Scientist: The target is a bacterial protein-tyrosine-phosphatase, with this sequence: MKQEKIRLLFVCMGNICRSPSAEAVMKKIVEDRRLTDRIEIDSAGTIGYHAGERADSRMRAHASRRGYRLESLSRPVVTDDFYEFDMIIGMDDQNISDLKRKAPDWESVEKIHRMTDFSRHKTYDHVPDPYYGGDAGFELVLDLLEDACEGLLEHILSDEK

The starting minibinder is: VKSIAELFTEFLAYFADQANELAAELARRAGDPSLYKRLQRAIQREMRRIREAFRELYPDAELPRLS

Here is the predicted structure of the unmutated complex.
Amino acid sequence: MKQEKIRLLFVCMGNICRSPSAEAVMKKIVEDRRLTDRIEIDSAGTIGYHAGERADSRMRAHASRRGYRLESLSRPVVTDDFYEFDMIIGMDDQNISDLKRKAPDWESVEKIHRMTDFSRHKTYDHVPDPYYGGDAGFELVLDLLEDACEGLLEHILSDEK
Amino acid sequence: VKSIAELFTEFLAYFADQANELAAELARRAGDPSLYKRLQRAIQREMRRIREAFRELYPDAELPRLS
């Protein structure tokens, strides 16, 4: 009997665009493959400025048209996240740098990953902040996350014996 | 010299970061995960109230989005 779950934390700066989208995309993939008892998913921000807010309304609208519901409220990363999660996944270089500064020890630093390292199509090396990029920016985020989250699941499943 | 909007931004980010850290620690020491969720919700409600109060007092201040 397997008693351990794989716990994933998606992180961007504000937890209102990229990371809640990654959370929703990954949740749908995991649900569709009936892995919800094996994989737990959350998201957080490197700063708490937006704590308590819903995802950006434009991000929600773009995601909703693809069938994703962005329902989580923003929260900051806390130190306990580095102990509770198995993988902590940043969207860009700034997110990774901020996570490394927040990590309480070396073992925690080893849990930090870049979202696009799991991409099957290596056209981007980060998930860009869509806030100032118009409709195309929000669609690009979703395209990148769909591809990277599929690759992430493949990585997780290949590491299981 | 920092503007009022910059100071508020730093205040709110600092408050949320510290409050969530302490809430997580308190819940861990109490052995009660439901306490963490309840404290998070309380913090989130206060964050919304503080932001709304600032906007009423300083409607022309431009707050960064920090997405």

Every structure and outcome here is a computed prediction, with nothing measured in a lab.

True or false: relative to the starting binder, D17N/Q44P is predicted to favor binding.

Colleague: False; predicted binding is about the same, so the start remains the working design. On binder helix 1, N17 keeps aspartate's hydrogen bond to the target's G48 backbone and adds one to T46. On helix 2, P44 trades target L73 for A51, while binder R48 loses a hydrogen bond. Gains and losses may cancel.

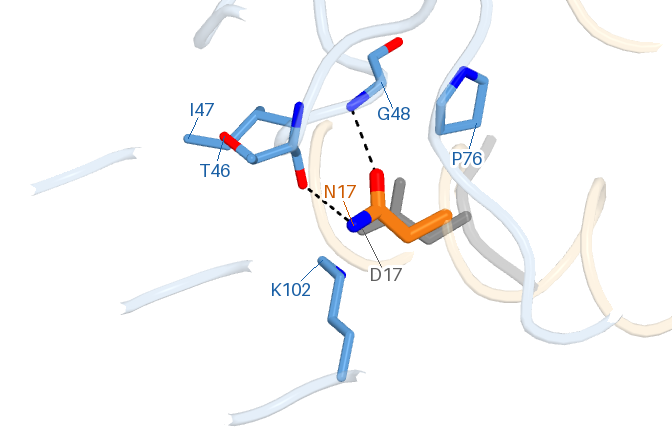
D17N near target T46 and G48, with the old side chain gray, the new one orange and target residues blue. Each close-up shows one of several predicted models, with close polar atoms joined by dashes; the text goes by what most predictions agree on, which may be fewer bonds.

Scientist: How do the predictions classify A24V/L66M: affinity-enhancing, affinity-reducing or neutral?

Colleague: Strongly affinity-reducing. V24, on helix 1, adds contact with target V78. In the binder's tail loop, however, M66 loses leucine's contact with target M13, and neighboring R65 loses its backbone bond to target H50. Branched leucine may seat the tail better, though both changes could contribute.

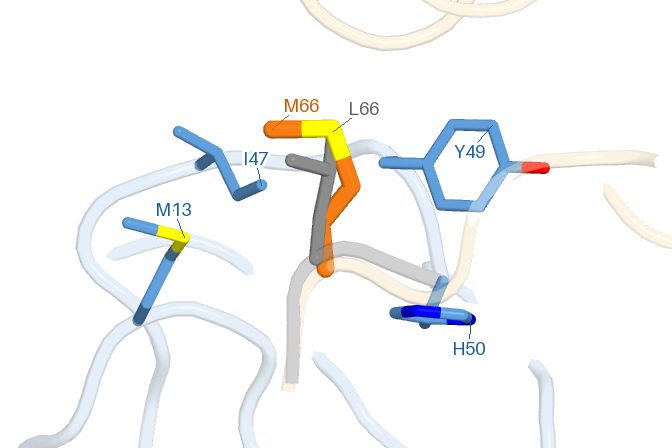
L66M with target M13, I47, Y49 and H50.

Scientist: What is the expected affinity change for E21R?

Colleague: A large decrease. E21, on binder helix 1, lies against target V78 and T79, hydrogen bonding to T79's side chain and backbone. Arginine only grazes V78. The site probably needs a hydrogen bond acceptor, which arginine's side chain cannot supply.

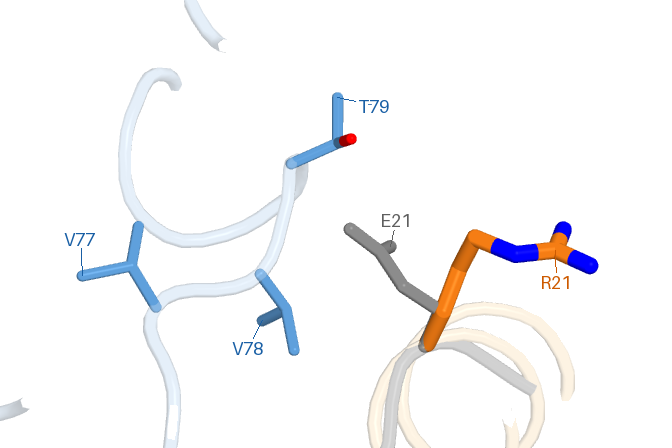
E21R with target V77, V78 and T79.

Scientist: Does A16L give the target a stronger predicted partner?

Colleague: No, a much weaker one. A16, on binder helix 1, rests against target G48, and with leucine the complex cannot be placed reliably. I infer that the helix lies too close to that loop to admit a bulky side chain.

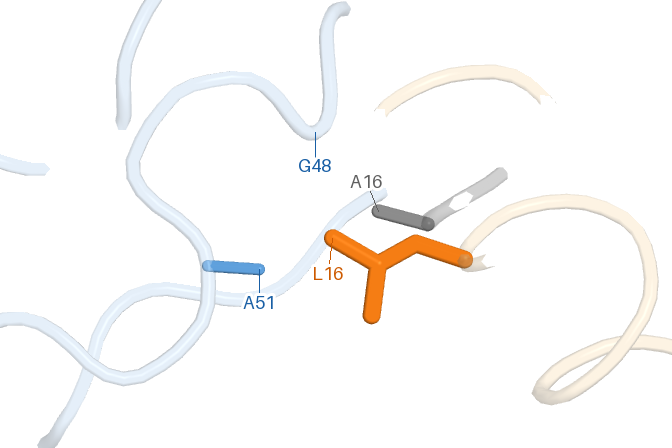
A16L with target G48 and A51.

Scientist: True or false: A24V alone would favor binding in the predictions.

Colleague: False; it is predicted to disfavor binding. Both residues touch target D80, so contacts don't explain it, though valine generally suits helices less well than alanine. The A24V/L66M pair fares worse still, suggesting that L66M carries its own cost.

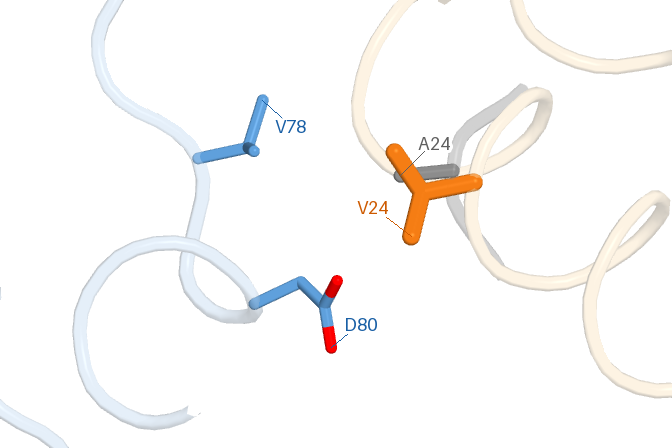
A24V with target V78 and D80.

Scientist: How would you classify the predicted effect of A24K/L63I?

Colleague: Affinity-reducing. K24 forms salt bridges with target D80 and E84, and I63, in the tail, meets target Y49 more fully than leucine. Despite other new tail contacts, binder P64 and R65 lose their backbone bonds to target Y49 and H50, which may outweigh the gains.

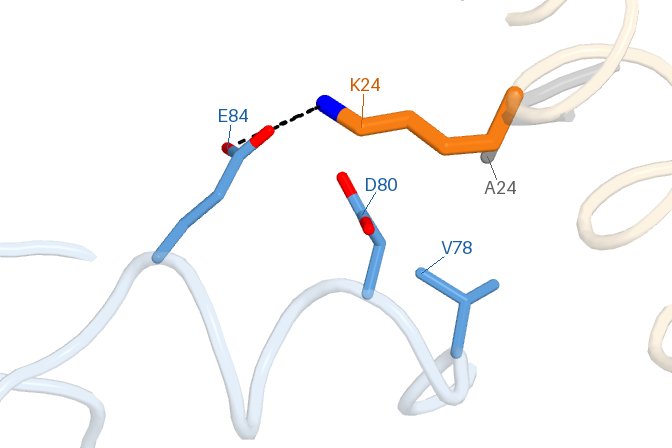
A24K with target V78, D80 and E84.

Scientist: What affinity change is expected from R65W?

Colleague: None to speak of. In the tail, tryptophan keeps arginine's contact with target Y131 and reaches I16 and D56. Backbone bonds from binder positions 64 and 65 disappear, perhaps offsetting the broader packing.

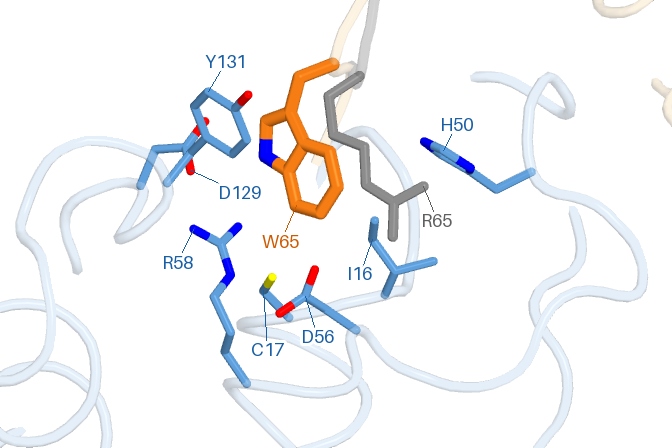
R65W with target I16, H50, D56 and Y131.

Scientist: Is E21L/S67I predicted to make a stronger partner?

Colleague: No, a weaker one. L21 still touches target V78 but cannot hydrogen bond to T79. At the binder's tip, I67 gives up serine's bond to target D129 while gaining contacts with C17, P130 and others. The lost polar bonds are plausible causes.

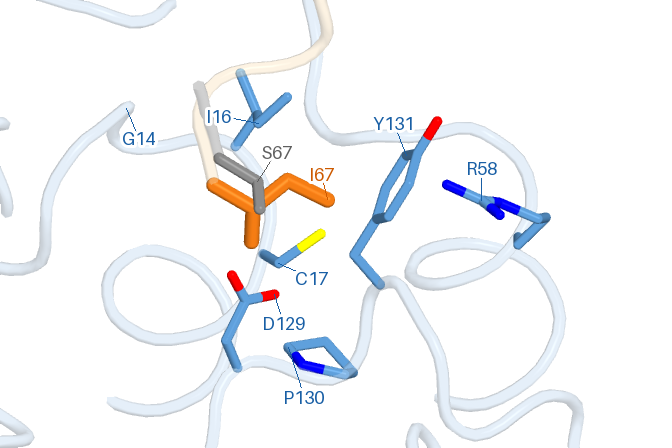
S67I with target G14, I16, C17, D129, P130 and Y131.

Scientist: True or false: Q40E is expected to favor binding.

Colleague: False; predicted binding is essentially unaffected. Q40, on binder helix 2, hardly reaches target R75, whereas glutamate forms a salt bridge with it. That attraction may only repay the cost of shedding water from both charges.

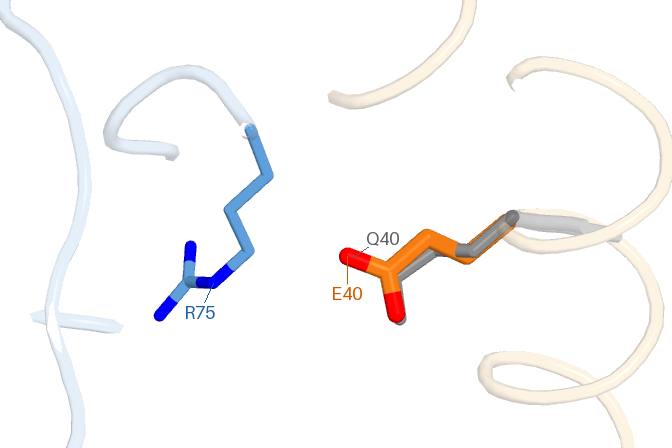
Q40E with target R75.

Scientist: Where do the predictions put E21V/R65Q: enhancing, reducing or neutral?

Colleague: Strongly affinity-reducing, with no dependable binding arrangement to inspect. Valine cannot make glutamate's hydrogen bonds to target T79, so I suspect binder position 21. Glutamine replacing arginine beside target Y131 could also contribute.

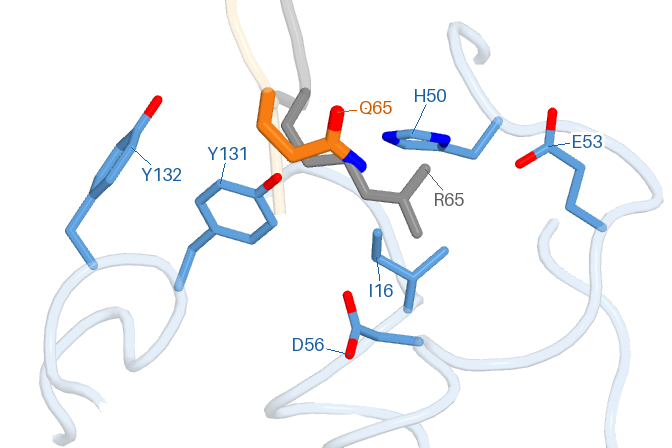
R65Q with target H50, E53, Y131 and Y132.

Scientist: What is the expected affinity change for R51K/P64E?

Colleague: A decrease. K51, on binder helix 2, preserves arginine's salt bridge with target E53 and hydrogen bond to the Y49 backbone. In the tail, E64 loses proline's backbone bond to Y49. Proline's rigidity may help shape the tail, but neither change is isolated.

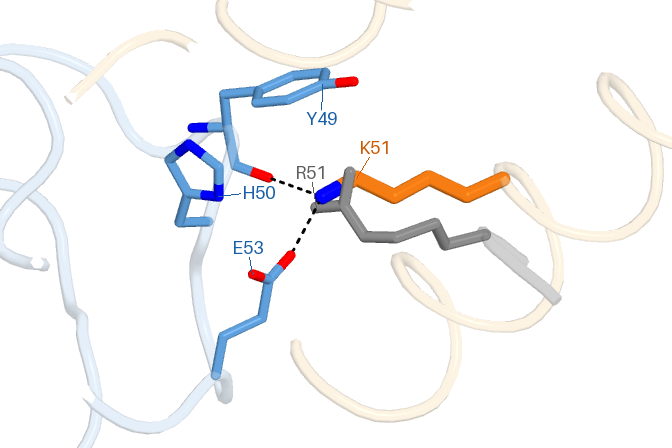
R51K with target Y49, H50 and E53.

Scientist: Does L12Y yield a stronger partner in the predictions?

Colleague: No, a weaker one. Both residues on binder helix 1 lie against target Y49. With tyrosine, binder R51 loses its bond to the Y49 backbone and Q44 loses contact with target L73, so the larger ring may displace helix 2.

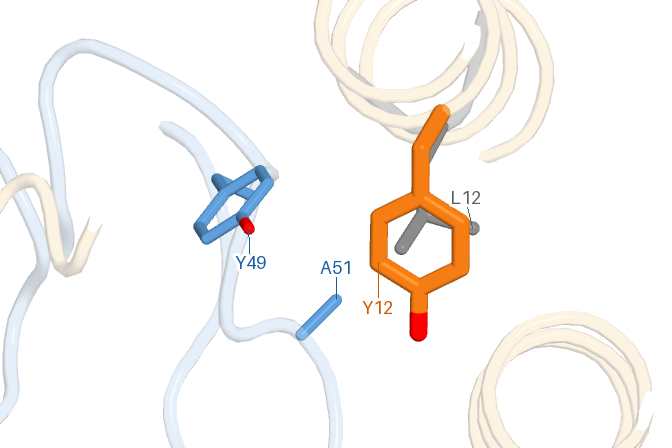
L12Y with target Y49 and A51.

Scientist: True or false: D17Q/R38T is predicted to favor binding.

Colleague: True, and it becomes the working design. Q17 exchanges aspartate's bond to target G48 for hydrogen bonds to the V77 backbone and K102. Position 38, on binder helix 2, has no lasting target contact either way. Glutamine's longer reach is a plausible explanation, though R38T could help indirectly.

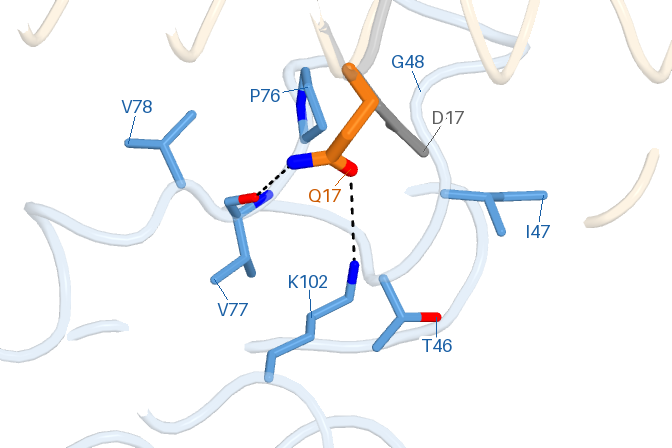
D17Q with target G48, V77 and K102.

Scientist: How do the predictions classify P33R against that design?

Colleague: Affinity-enhancing, so it is carried forward. P33, on binder helix 2, has no persistent target contact. Arginine forms a salt bridge with target E84, despite approaching the positive R7. Binder Q44 and L66 gain hydrogen bonds while R65 loses some, so the benefit may partly reflect a shifted fit.

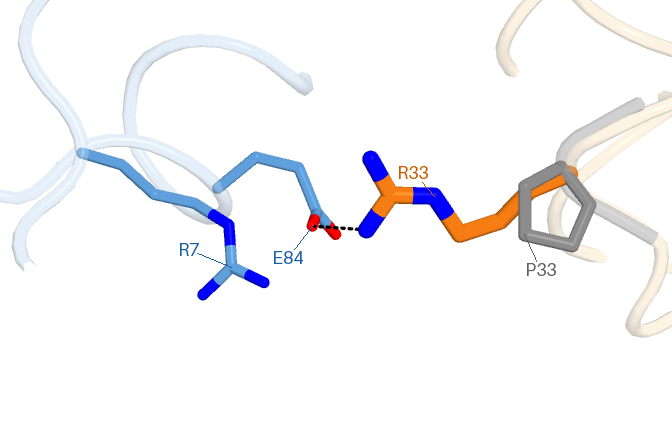
P33R with target R7 and E84.

Scientist: What affinity change is expected from E21L alone?

Colleague: A large decrease. Leucine keeps contact with target V78 but loses the hydrogen bonds to T79, and binder Q17 lets go of target K102. Hydrophobic contact apparently cannot replace glutamate's carboxylate.

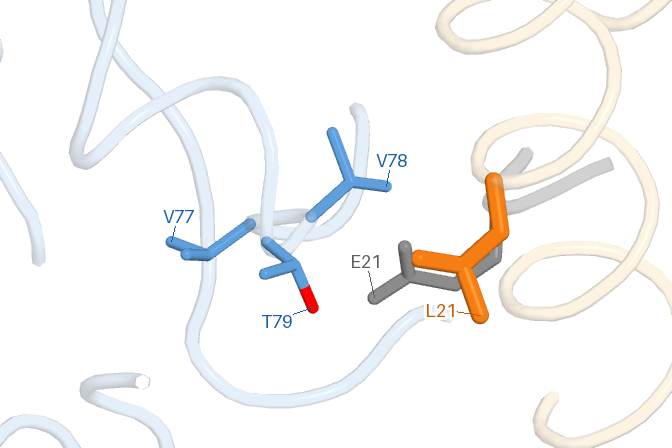
E21L with target V77, V78 and T79.

Scientist: Does A13I/Q40L give the target a stronger predicted partner?

Colleague: Yes, and both changes join the working design. On helix 1, I13 extends alanine's contact with target Y49 to I47. L40 settles against target R75, which glutamine only brushes, probably using arginine's nonpolar stem. Tail contacts also rearrange. Added hydrophobic packing likely helps, but the credit cannot be divided.

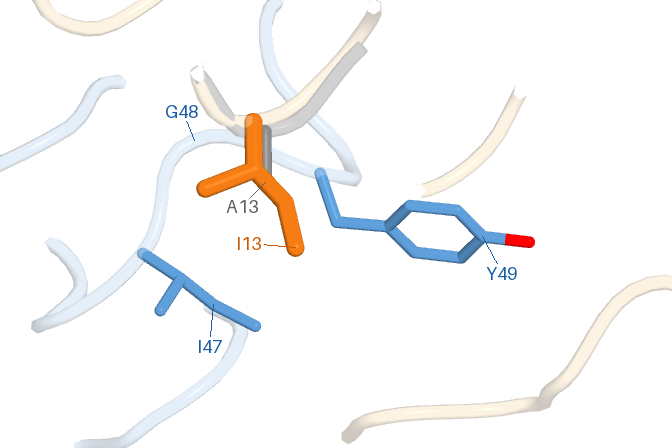
A13I with target I47, G48 and Y49.

Scientist: True or false: R48V/E52A is expected to favor binding.

Colleague: False; predicted binding hardly moves, so neither change is kept. On binder helix 2, V48 still touches target G52 but lacks arginine's hydrogen bond to its backbone. Position 52 makes no lasting contact either way. That bond seems dispensable.

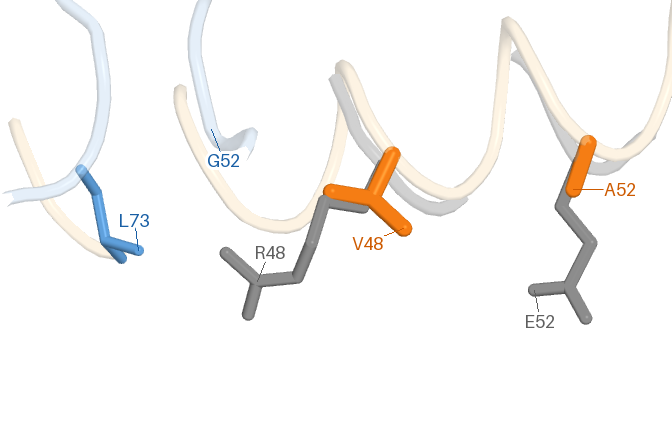
R48V/E52A with target G52 and L73.

Scientist: How would you classify the predicted effect of R51A/S67N?

Colleague: Affinity-reducing. Alanine removes binder R51's salt bridge with target E53 and its bonds to the Y49 and A51 backbones. N67 keeps the backbone bond to target G14 but loses serine's bond to D129 and contact with I16. Either set of losses could be responsible.

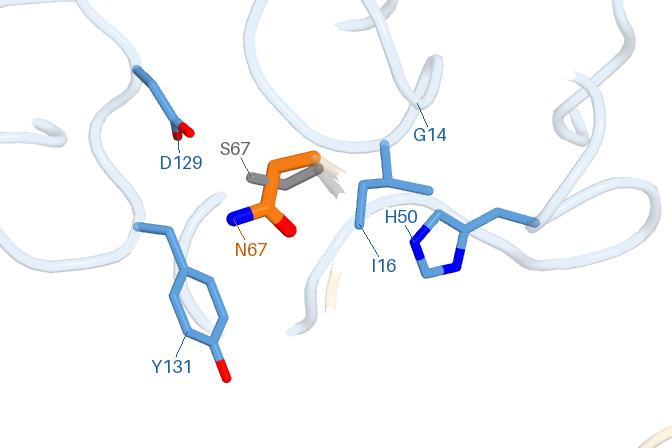
S67N with target G14, I16, D129 and Y131.

Scientist: What is the expected affinity change for M47A/R65V?

Colleague: Essentially none, so the working design stays. A47, on binder helix 2, touches target A51 as methionine does. V65 retains the backbone bond to target H50 and contact with Y131. Neither position seems to need a long side chain.

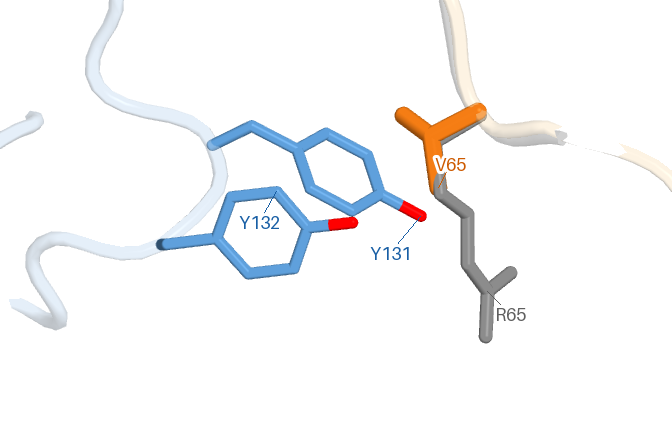
R65V with target Y131 and Y132.

Scientist: Which design is best overall?

Colleague: The one carrying A13I/D17Q/P33R/R38T/Q40L, with a confidently modelled interface and far better predicted binding than the start: VKSIAELFTEFLIYFAQQANELAAELARRAGDRSLYKTLLRAIQREMRRIREAFRELYPDAELPRLS

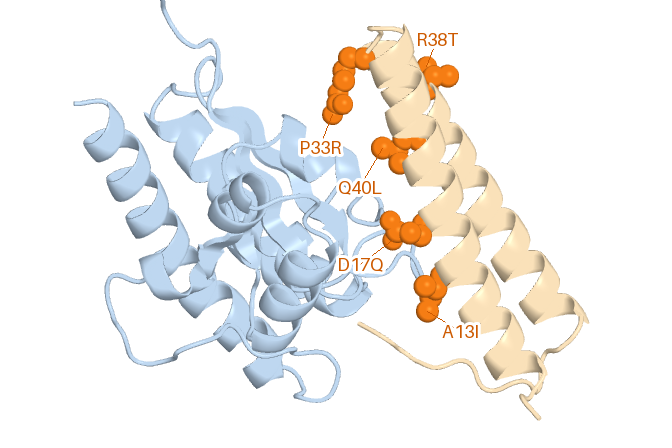
The final complex, with the target pale blue, the binder pale orange and side chains that differ from the start as orange spheres.

Scientist: What does this target want from a binder?

Colleague: On binder helix 1, the predictions favor glutamate at 21 to hydrogen bond with target T79, and small alanine at 16 against target G48. They prefer leucine at 12 beside target Y49 and alanine at 24. Isoleucine at 13 and glutamine at 17 also look useful, although each arrives paired with another change.

On helix 2, they favor arginine at 33, though its salt bridge is absent from the final complex. With less certainty, they favor leucine at 40 against target R75 and arginine at 51 to grip target E53 and the nearby backbone. In the tail, P64, L66 and S67 look worth keeping for their backbone bonds, leucine's hydrophobic packing and serine's bond to target D129. Binder positions 47, 48 and 65 appear tolerant.

The predictions argue against bulk at binder positions 12 and 16, losing the carboxylate at 21, and assuming that an extra salt bridge will improve the fit.